Client: The target is a bacterial transcription regulator TrmB N-terminal domain-containing protein.

Target sequence: MKIQKTLQNLGLEEKETKIYLALLELGSGTIQEIAHKSKVNRTNVYNFIGSMKDKGIISEVLEDNKIILIPENPNVLVKRAEKNYQEIKNTLPELMSIFNLPGNKPKVKFYEGLEGLKKAYNEMLESGEKAIYGFSDYKKMFEAIPEDWAWNFPERRKKNKITFYCIAKNDEWGRKVQAKDQEQLRETRLADKVQFDTEINIYGNKVAMMSFRRPYSAVIIEDRAIAMSMKSIWQGWWGSLITKK

Starting binder: SVEFYRQMIANSRYFQRFLRNLREEAERELAAGGVSDDYEHSLRNYIRLFRLLEETLQSLIRYFQKGLAEALRQ

Predicted structure:
């Protein structure tokens, strides 16, 4: 019962499962022997040979003008499961695209110009989230946003009790901002050998992305799957940077 | 580990494909025409933004690919 269900979940039809299990008990068999043991009539056994060979779970040999079926080692079922896993993994991006169609569609908001950048930053503070996880290019950010507004923003974030966990480009500005971590409710880890002209922030089910190339712009995407994917990238990279500050 | 870097690459490619799809939709709408000048301007800005973000993710992918290559040599 449970063995049969397990095999059916791997894509074997009910009768294919019965035939394969009978073959495992027999070691090999003629179509007549298999039909008797499996309680699947001879016509059905004959009809399933092709599909079972295509699935790689049986082989056939001709002896004295008779078909003899041989079961493949059950380890082939593990290989089949691994192959199926890889196929769905490779298809997952397309499936996620379909998942995001009407009814599950991402909410996307655009912000244009310097005032748009400021609005995108303000939305993060007004979100109700208590943690923001980010990738930042502080040199480019301070070139784009007036310095007094840029230094005021962490104070506003702290006042709202929102912790910022930041992976920052390792340059003069990244180190300058990191030096203020304790007073600004932030933890910064510095990353080498990266090229940004953008900032990406994850909070709740949202991803905010800011461009520091003229003309300035931002986009906020609200989508659980996108936010989880981006946070997974952030978490992995963050963990790899544990070392010396 | 090898698995860590493979997962990071896969996740980065997933997000990059999502951004590419948004950009390509904007490009199709622009090419179809019949939109106001203001909306056309916005579409061009969206396309530029999504290209930049796709490039940023490509840089992350290259960063993780270097880590994968190093992990495979160990």
């Amino acid at each position: 019962m449970k063995i049969q269900k397990t095999l059916q979940n791997l894509g074997l039809e009910e009768k294919e499962t019965k035939i394969y299990l009978a073959l495992l008990e027999l070691g090999s068999g003629t179509i007549q022997e298999i039909a008797h043991k499996s309680k699947v009539n001879r016509t059905n056994v004959y009809n399933f040979i092709g599909s079972m060979k295509d699935k790689g779970i049986i082989s056939e040999v001709l002896e004295d003008n008779k078909i003899i079926l041989i079961p493949e080692n059950p380890n082939v079922l593990v290989k089949r499961a691994e192959k199926n896993y890889q196929e769905i993994k490779n298809t997952l991006p397309e499936l996620m695209s379909i998942f995001n169609l009407p009814g599950n569609k991402p909410k996307v908001k655009f912000y244009e110009g310097l005032e748009g950048l400021k609005k995108a930053y303000n939305e993060m503070l007004e979100s109700g989230e208590k943690a923001i996880y980010g990738f930042s290019d502080y040199k480019k950010m301070f070139e784009a946003i007036p310095e007094d507004w840029a230094w005021n923003f962490p104070e506003r974030r702290k006042k709202n009790k929102i912790t910022f966990y930041c992976i920052a480009k390792n340059d003069e500005w990244g180190r300058k901002v990191q030096a203020k971590d304790q007073e600004q409710l932030r933890e910064t880890r510095l990353a080498d050998k990266v090229q940004f002209d953008t900032e990406i922030n994850i909070y709740g089910n949202k991803v905010a992305m800011m461009s520091f190339r003229r003309p300035y712009s931002a986009v906020i995407i609200e989508d659980r799957a996108i936010a989880m994917s981006m946070k997974s990238i952030w978490q992995g990279w963050w963990g790899s940077l544990i070392t010396k500050k | 580990s090898v698995e860590f870097y493979r997962q990071m690459i896969a996740n980065s490619r997933y997000f990059q494909r999502f951004l590419r799809n948004l950009r390509e939709e904007a490009e199709r709408e622009l090419a179809a025409g019949g939109v106001s000048d203001d909306y056309e301007h916005s579409l061009r800005n969206y396309i530029r933004l999504f290209r930049l973000l796709e490039e940023t993710l490509q840089s992350l992918i290259r960063y993780f690919q270097k880590g994968l290559a190093e992990a495979l040599r160990q």

Consultant: All structures and binding outcomes here are computed, not measured.

Client: The first round changes the binder with L22W. Leu22 only grazes the target's Ile221. What happens?

Consultant: The variant underperforms in silico, so the start remains the running best. It has no reliable pose, which leaves the new contacts and the cause uncertain.

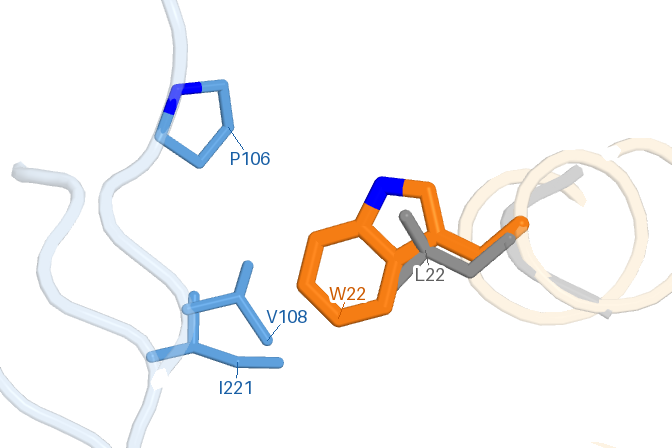
L22W overlaid on the earlier pose near target Pro106, Val108 and Ile221, with the old side chain gray, the new orange and target residues blue. In every panel, a dashed line is a polar contact in that particular model; the text goes by what most predictions agree on, which may be fewer bonds.

Client: What about E3K with F64Q? Glu3 skims target Lys89, while Phe64 rests against target Ile233 and Trp237.

Consultant: The prediction is level, and neither is kept. Lys3 finds no steady partner, Gln64 just brushes Ile233, and binder Tyr14 loses target Ile226. The contacts don't explain why these losses are tolerated.

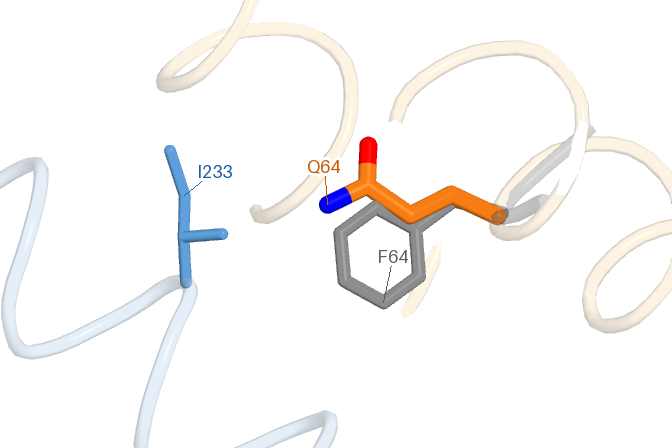
F64Q near target Ile233, with the old binder overlaid on the new pose.

Client: And L53F? Leu53 lies against target Thr198 and Met209.

Consultant: The calculation has no preference, so leucine stays. Phenylalanine adds target Ile200 and Met210, but binder Thr56 loses its hydrogen bond to Thr198, perhaps offsetting that gain.

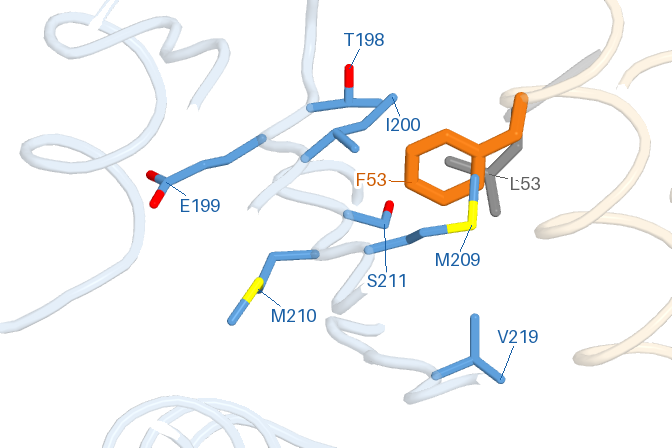
L53F among target Thr198, Ile200, Met209 and Met210.

Client: Asn11 hydrogen-bonds to target Ser232 and touches Ile233. How does N11Y fare?

Consultant: Predicted binding is about the same, and Asn11 remains. Tyrosine meets target Ser229, Ser232 and Ile233 without the hydrogen bond, apparently an even trade.

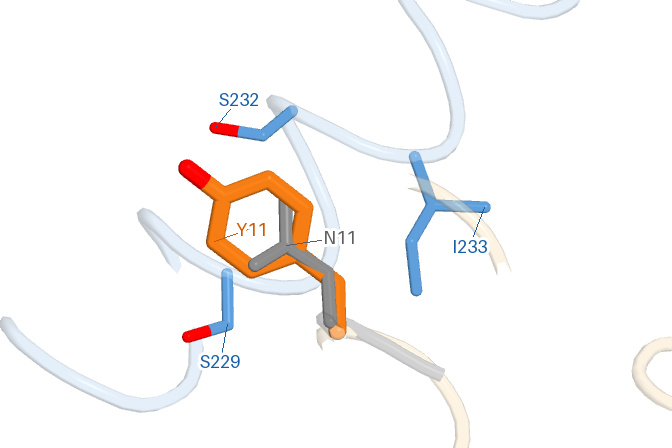
N11Y beside target Ser229, Ser232 and Ile233.

Client: Y46R replaces a tyrosine lying against target Phe110. What follows?

Consultant: The modelled interface improves greatly, making this the running best. Arg46 also touches Phe110, so the contacts alone don't explain it. A positive charge may suit that aromatic ring or the nearby target Glu112.

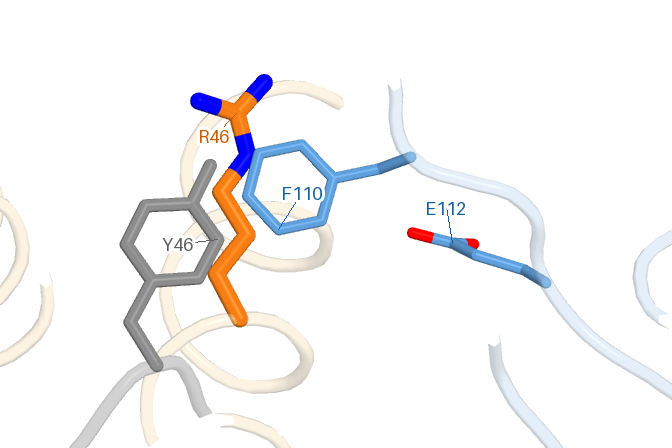
Y46R with target Phe110 and Glu112.

Client: In that design, Phe15 contacts target Val207, Met209, Ile226 and Met230. What does F15V do?

Consultant: It is predicted to bind far more tightly and is carried forward. Valine keeps only Met230, but binder Tyr14 gains target Ala225, and binder Leu22 gains target Val108. A smaller side chain may let the first helix settle better.

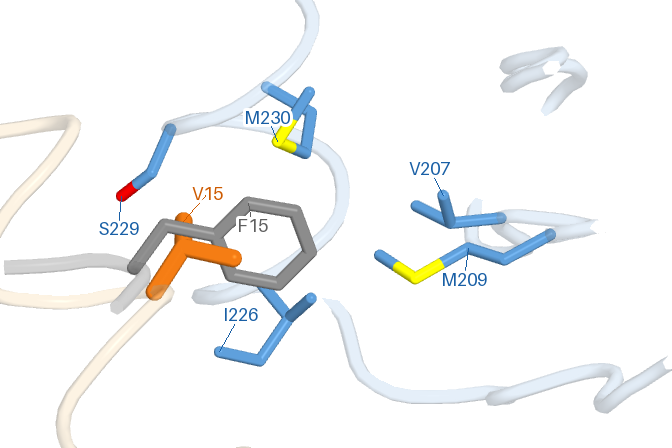
F15V facing target Val207, Met209, Ile226 and Met230.

Client: Next come V15Y and L53M together. Val15 touches target Met230, and Leu53 touches target Thr198 and Met209.

Consultant: The pair is strongly disfavored by the calculation and is dropped. Tyr15 reaches target Ile226 and Met230, and Met53 target Met209 and Val219. The previous round's added contacts vanish, and binder Arg48 loosens from target Pro215. Renewed bulk at 15 is a plausible cause, though the methionine could contribute.

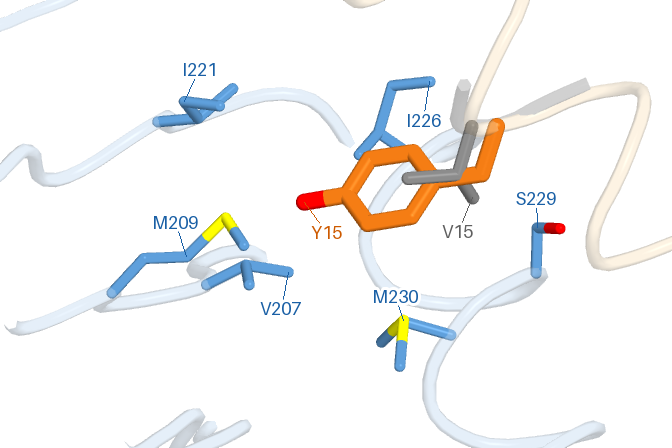
V15Y amid target Met209, Ile221, Ile226 and Met230.

Client: How about L52H with L60F? Leu52 meets target Thr198, Ser211 and Arg213, and Leu60 meets target Phe196 and Trp237.

Consultant: Together they are computed to be favorable and join the running best. His52 adds target Asp197 and hydrogen-bonds to Ser211 and Arg213. Phe60 adds target Phe135, Ile200 and Ile233, and binder Glu55 forms a salt bridge with Arg213. Histidine plausibly suits the polar patch and phenylalanine the hydrophobic one, but neither can be credited alone.

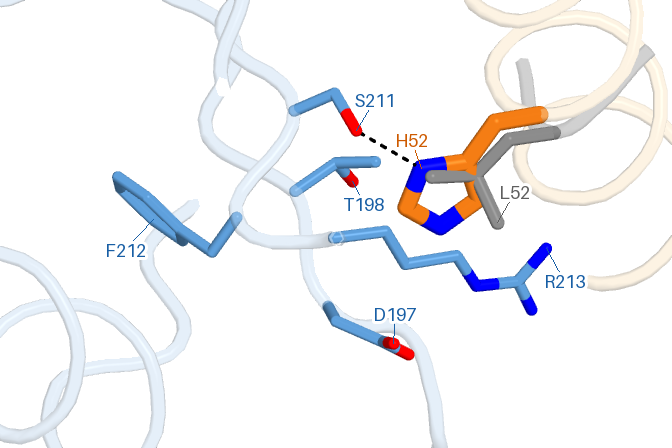
L52H beside target Asp197, Thr198, Ser211 and Arg213.

Client: With Phe60 in that hydrophobic cluster, what comes of F60I?

Consultant: The result is a computed tie, so Phe60 stays. Isoleucine touches only target Trp237, while binder Tyr63 gains a hydrogen bond to target Ser240. The ring's wider reach seems dispensable.

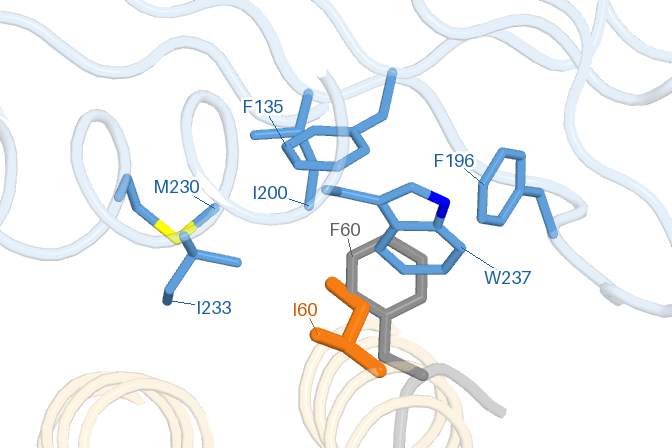
F60I among target Phe135, Phe196, Ile200 and Trp237.

Client: And F60W, replacing the same ring?

Consultant: Predicted binding holds steady, and the change is set aside. Tryptophan keeps the cluster and adds target Met230, but binder Asn11 loses its bond to target Ser232. This site appears to accept hydrophobic residues of several sizes.

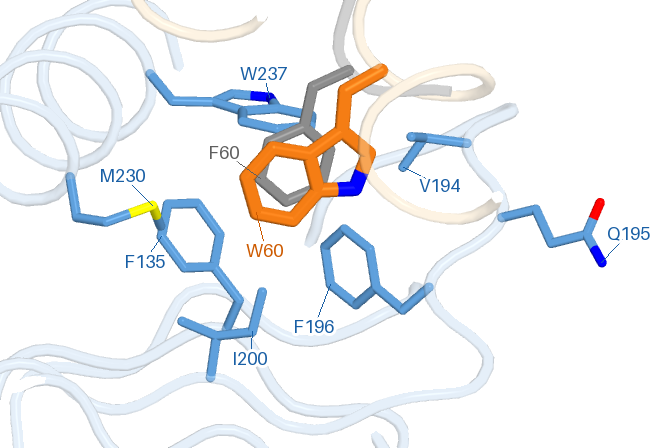
F60W among target Phe135, Phe196, Met230 and Trp237.

Client: Arg48 now only brushes target Pro215. What about R48Y?

Consultant: It performs comparably in silico, leaving Arg48 in place. Tyrosine lies against target Arg213 and Pro215, while binder Thr56 loses target Phe196, possibly cancelling any benefit.

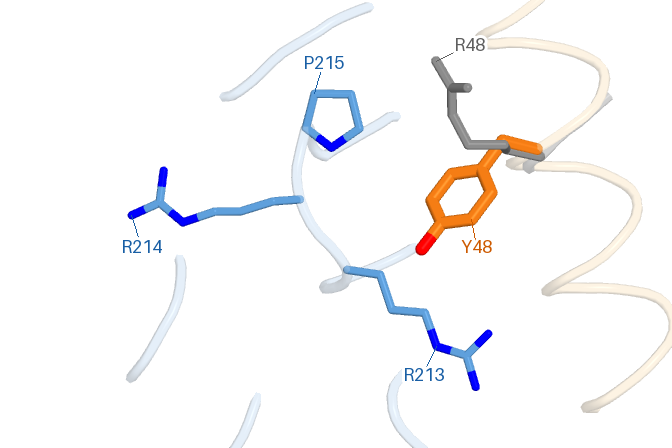
R48Y near target Arg213, Arg214 and Pro215.

Client: H52N replaces the histidine bonded to target Ser211 and Arg213. How does that compare?

Consultant: The modelled interface is about as good, and His52 is retained. Asparagine still hydrogen-bonds to Ser211 and touches Arg213, which may be enough.

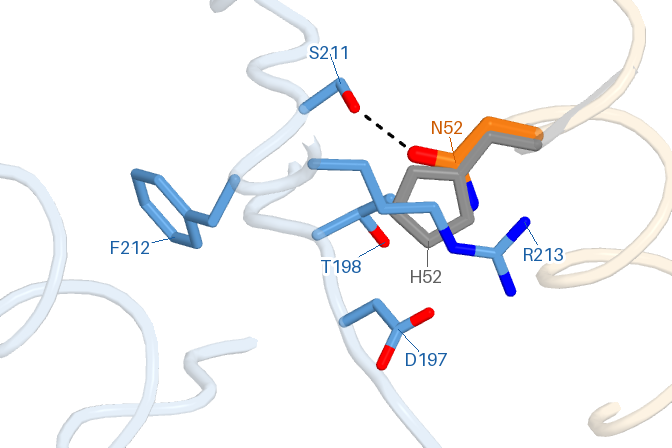
H52N with target Asp197, Thr198, Ser211 and Arg213.

Client: What of E25D with R46K? Glu25 has no steady target partner, and Arg46 rests on target Phe110.

Consultant: The calculation is indifferent, so neither carries forward. Asp25 also lacks a partner, and Lys46 keeps Phe110, consistent with either positive side chain serving there.

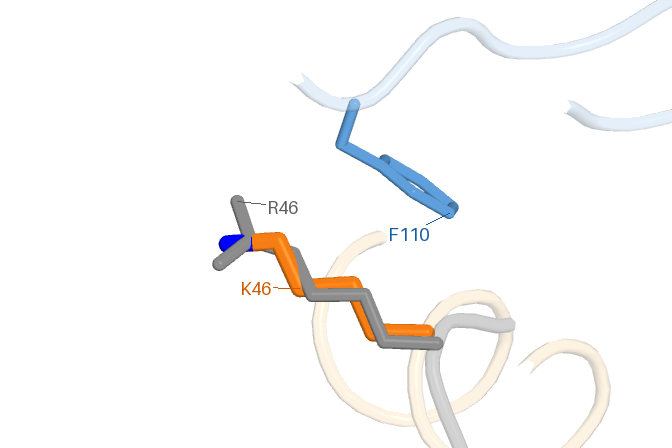
R46K beside target Phe110.

Client: Glu55 has that salt bridge to target Arg213. What does E55Y give?

Consultant: No clear difference is predicted, and Glu55 stays. Tyrosine makes no lasting target contact, suggesting the bridge contributes little.

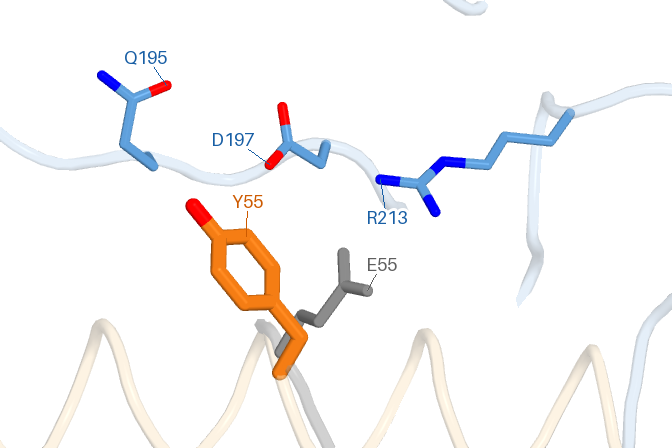
E55Y near target Gln195, Asp197 and Arg213.

Client: And Y14W? Tyr14 sits against target Ala225, Ile226 and Ser229.

Consultant: It matches the running best in silico without replacing it. Tryptophan keeps those partners and binder Val15 gains contacts, but binder Asn11 loses its hydrogen bond, so the effects may balance.

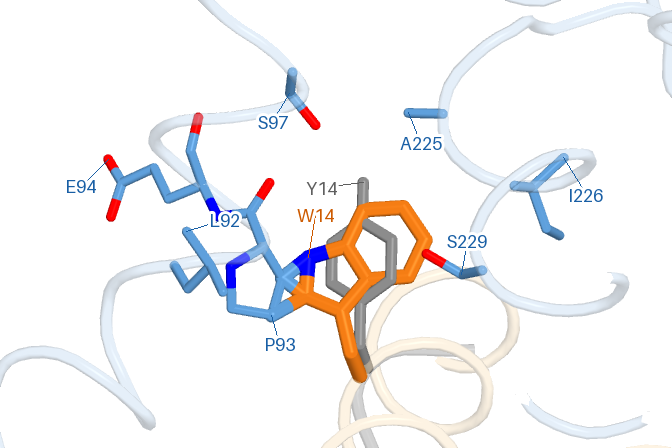
Y14W against target Ala225, Ile226 and Ser229.

Client: Ser12 scarcely reaches target Ile233. How does S12L do?

Consultant: It is computed to be neutral, so serine remains. Leucine settles against Ile233, but binder Phe64 loses that contact, perhaps just swapping one hydrophobic partner for another.

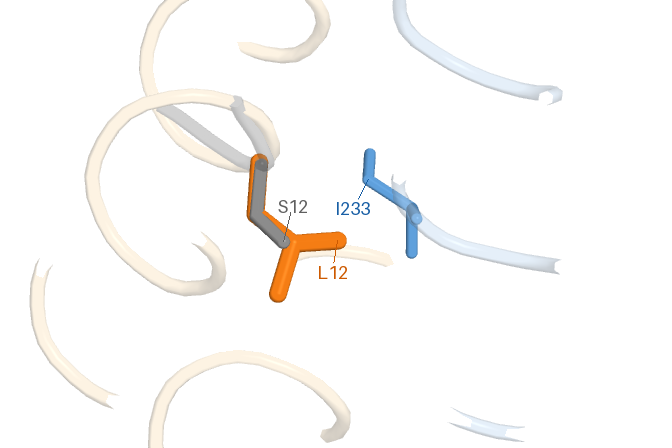
S12L next to target Ile233.

Client: Ser42 hydrogen-bonds to target Glu112. What happens with S42T?

Consultant: Expected binding is essentially unchanged, and Ser42 is kept. Threonine merely skims Glu112, so that bond appears unnecessary.

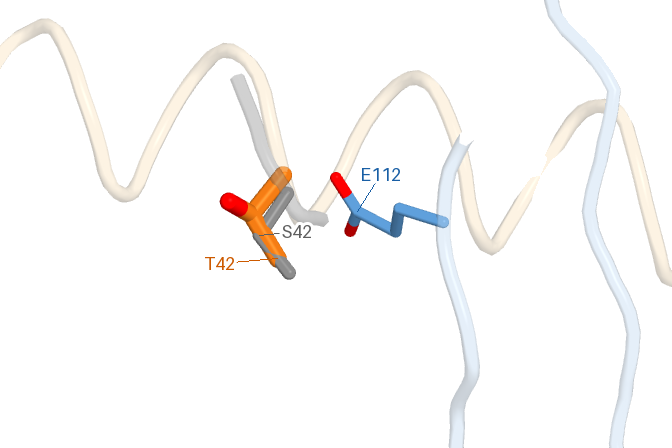
S42T beside target Glu112.

Client: Which design is best overall?

Consultant: The one carrying F15V, Y46R, L52H and L60F. It is predicted to bind far more tightly than the start, with a confidently modelled interface.

Its sequence: SVEFYRQMIANSRYVQRFLRNLREEAERELAAGGVSDDYEHSLRNRIRLFRHLEETLQSFIRYFQKGLAEALRQ

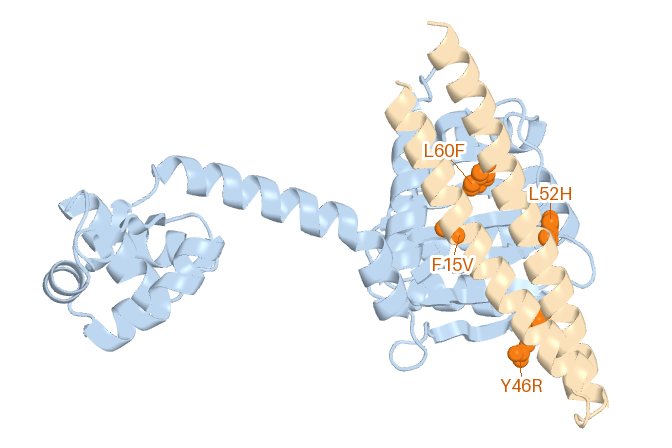
The whole final complex, with the target pale blue, the binder pale orange and side chains that differ from the start as orange spheres.

Client: So what does this target want from a binder?

Consultant: The predictions favor two helices presenting a mostly hydrophobic face. On the first, binder Met8, Tyr14, Val15, Phe18 and Leu19 cover the target surface around Met209, Ile226, Met230 and Ile233. On the second, binder Leu49, Phe50 and Leu53 meet the target's strands, while binder Phe60, Tyr63 and Phe64 gather around target Trp237. Several of these are never varied, so their roles rest on modelled contacts alone.

The clearest preferences are a small hydrophobic residue, valine, at binder position 15 and a positive side chain at 46, facing target Phe110. The calculation also favors a hydrogen-bonding residue at 52, near target Ser211 and Arg213, combined with a hydrophobic one at 60, where phenylalanine, isoleucine and tryptophan fare alike.

The predictions argue against aromatic bulk at 15, tyrosine at 46 and, with less structural certainty, tryptophan at 22. Larger side chains at 11, 12, 14 or 53 bring no computed gain, so favor a residue's fit to its site over extra contact.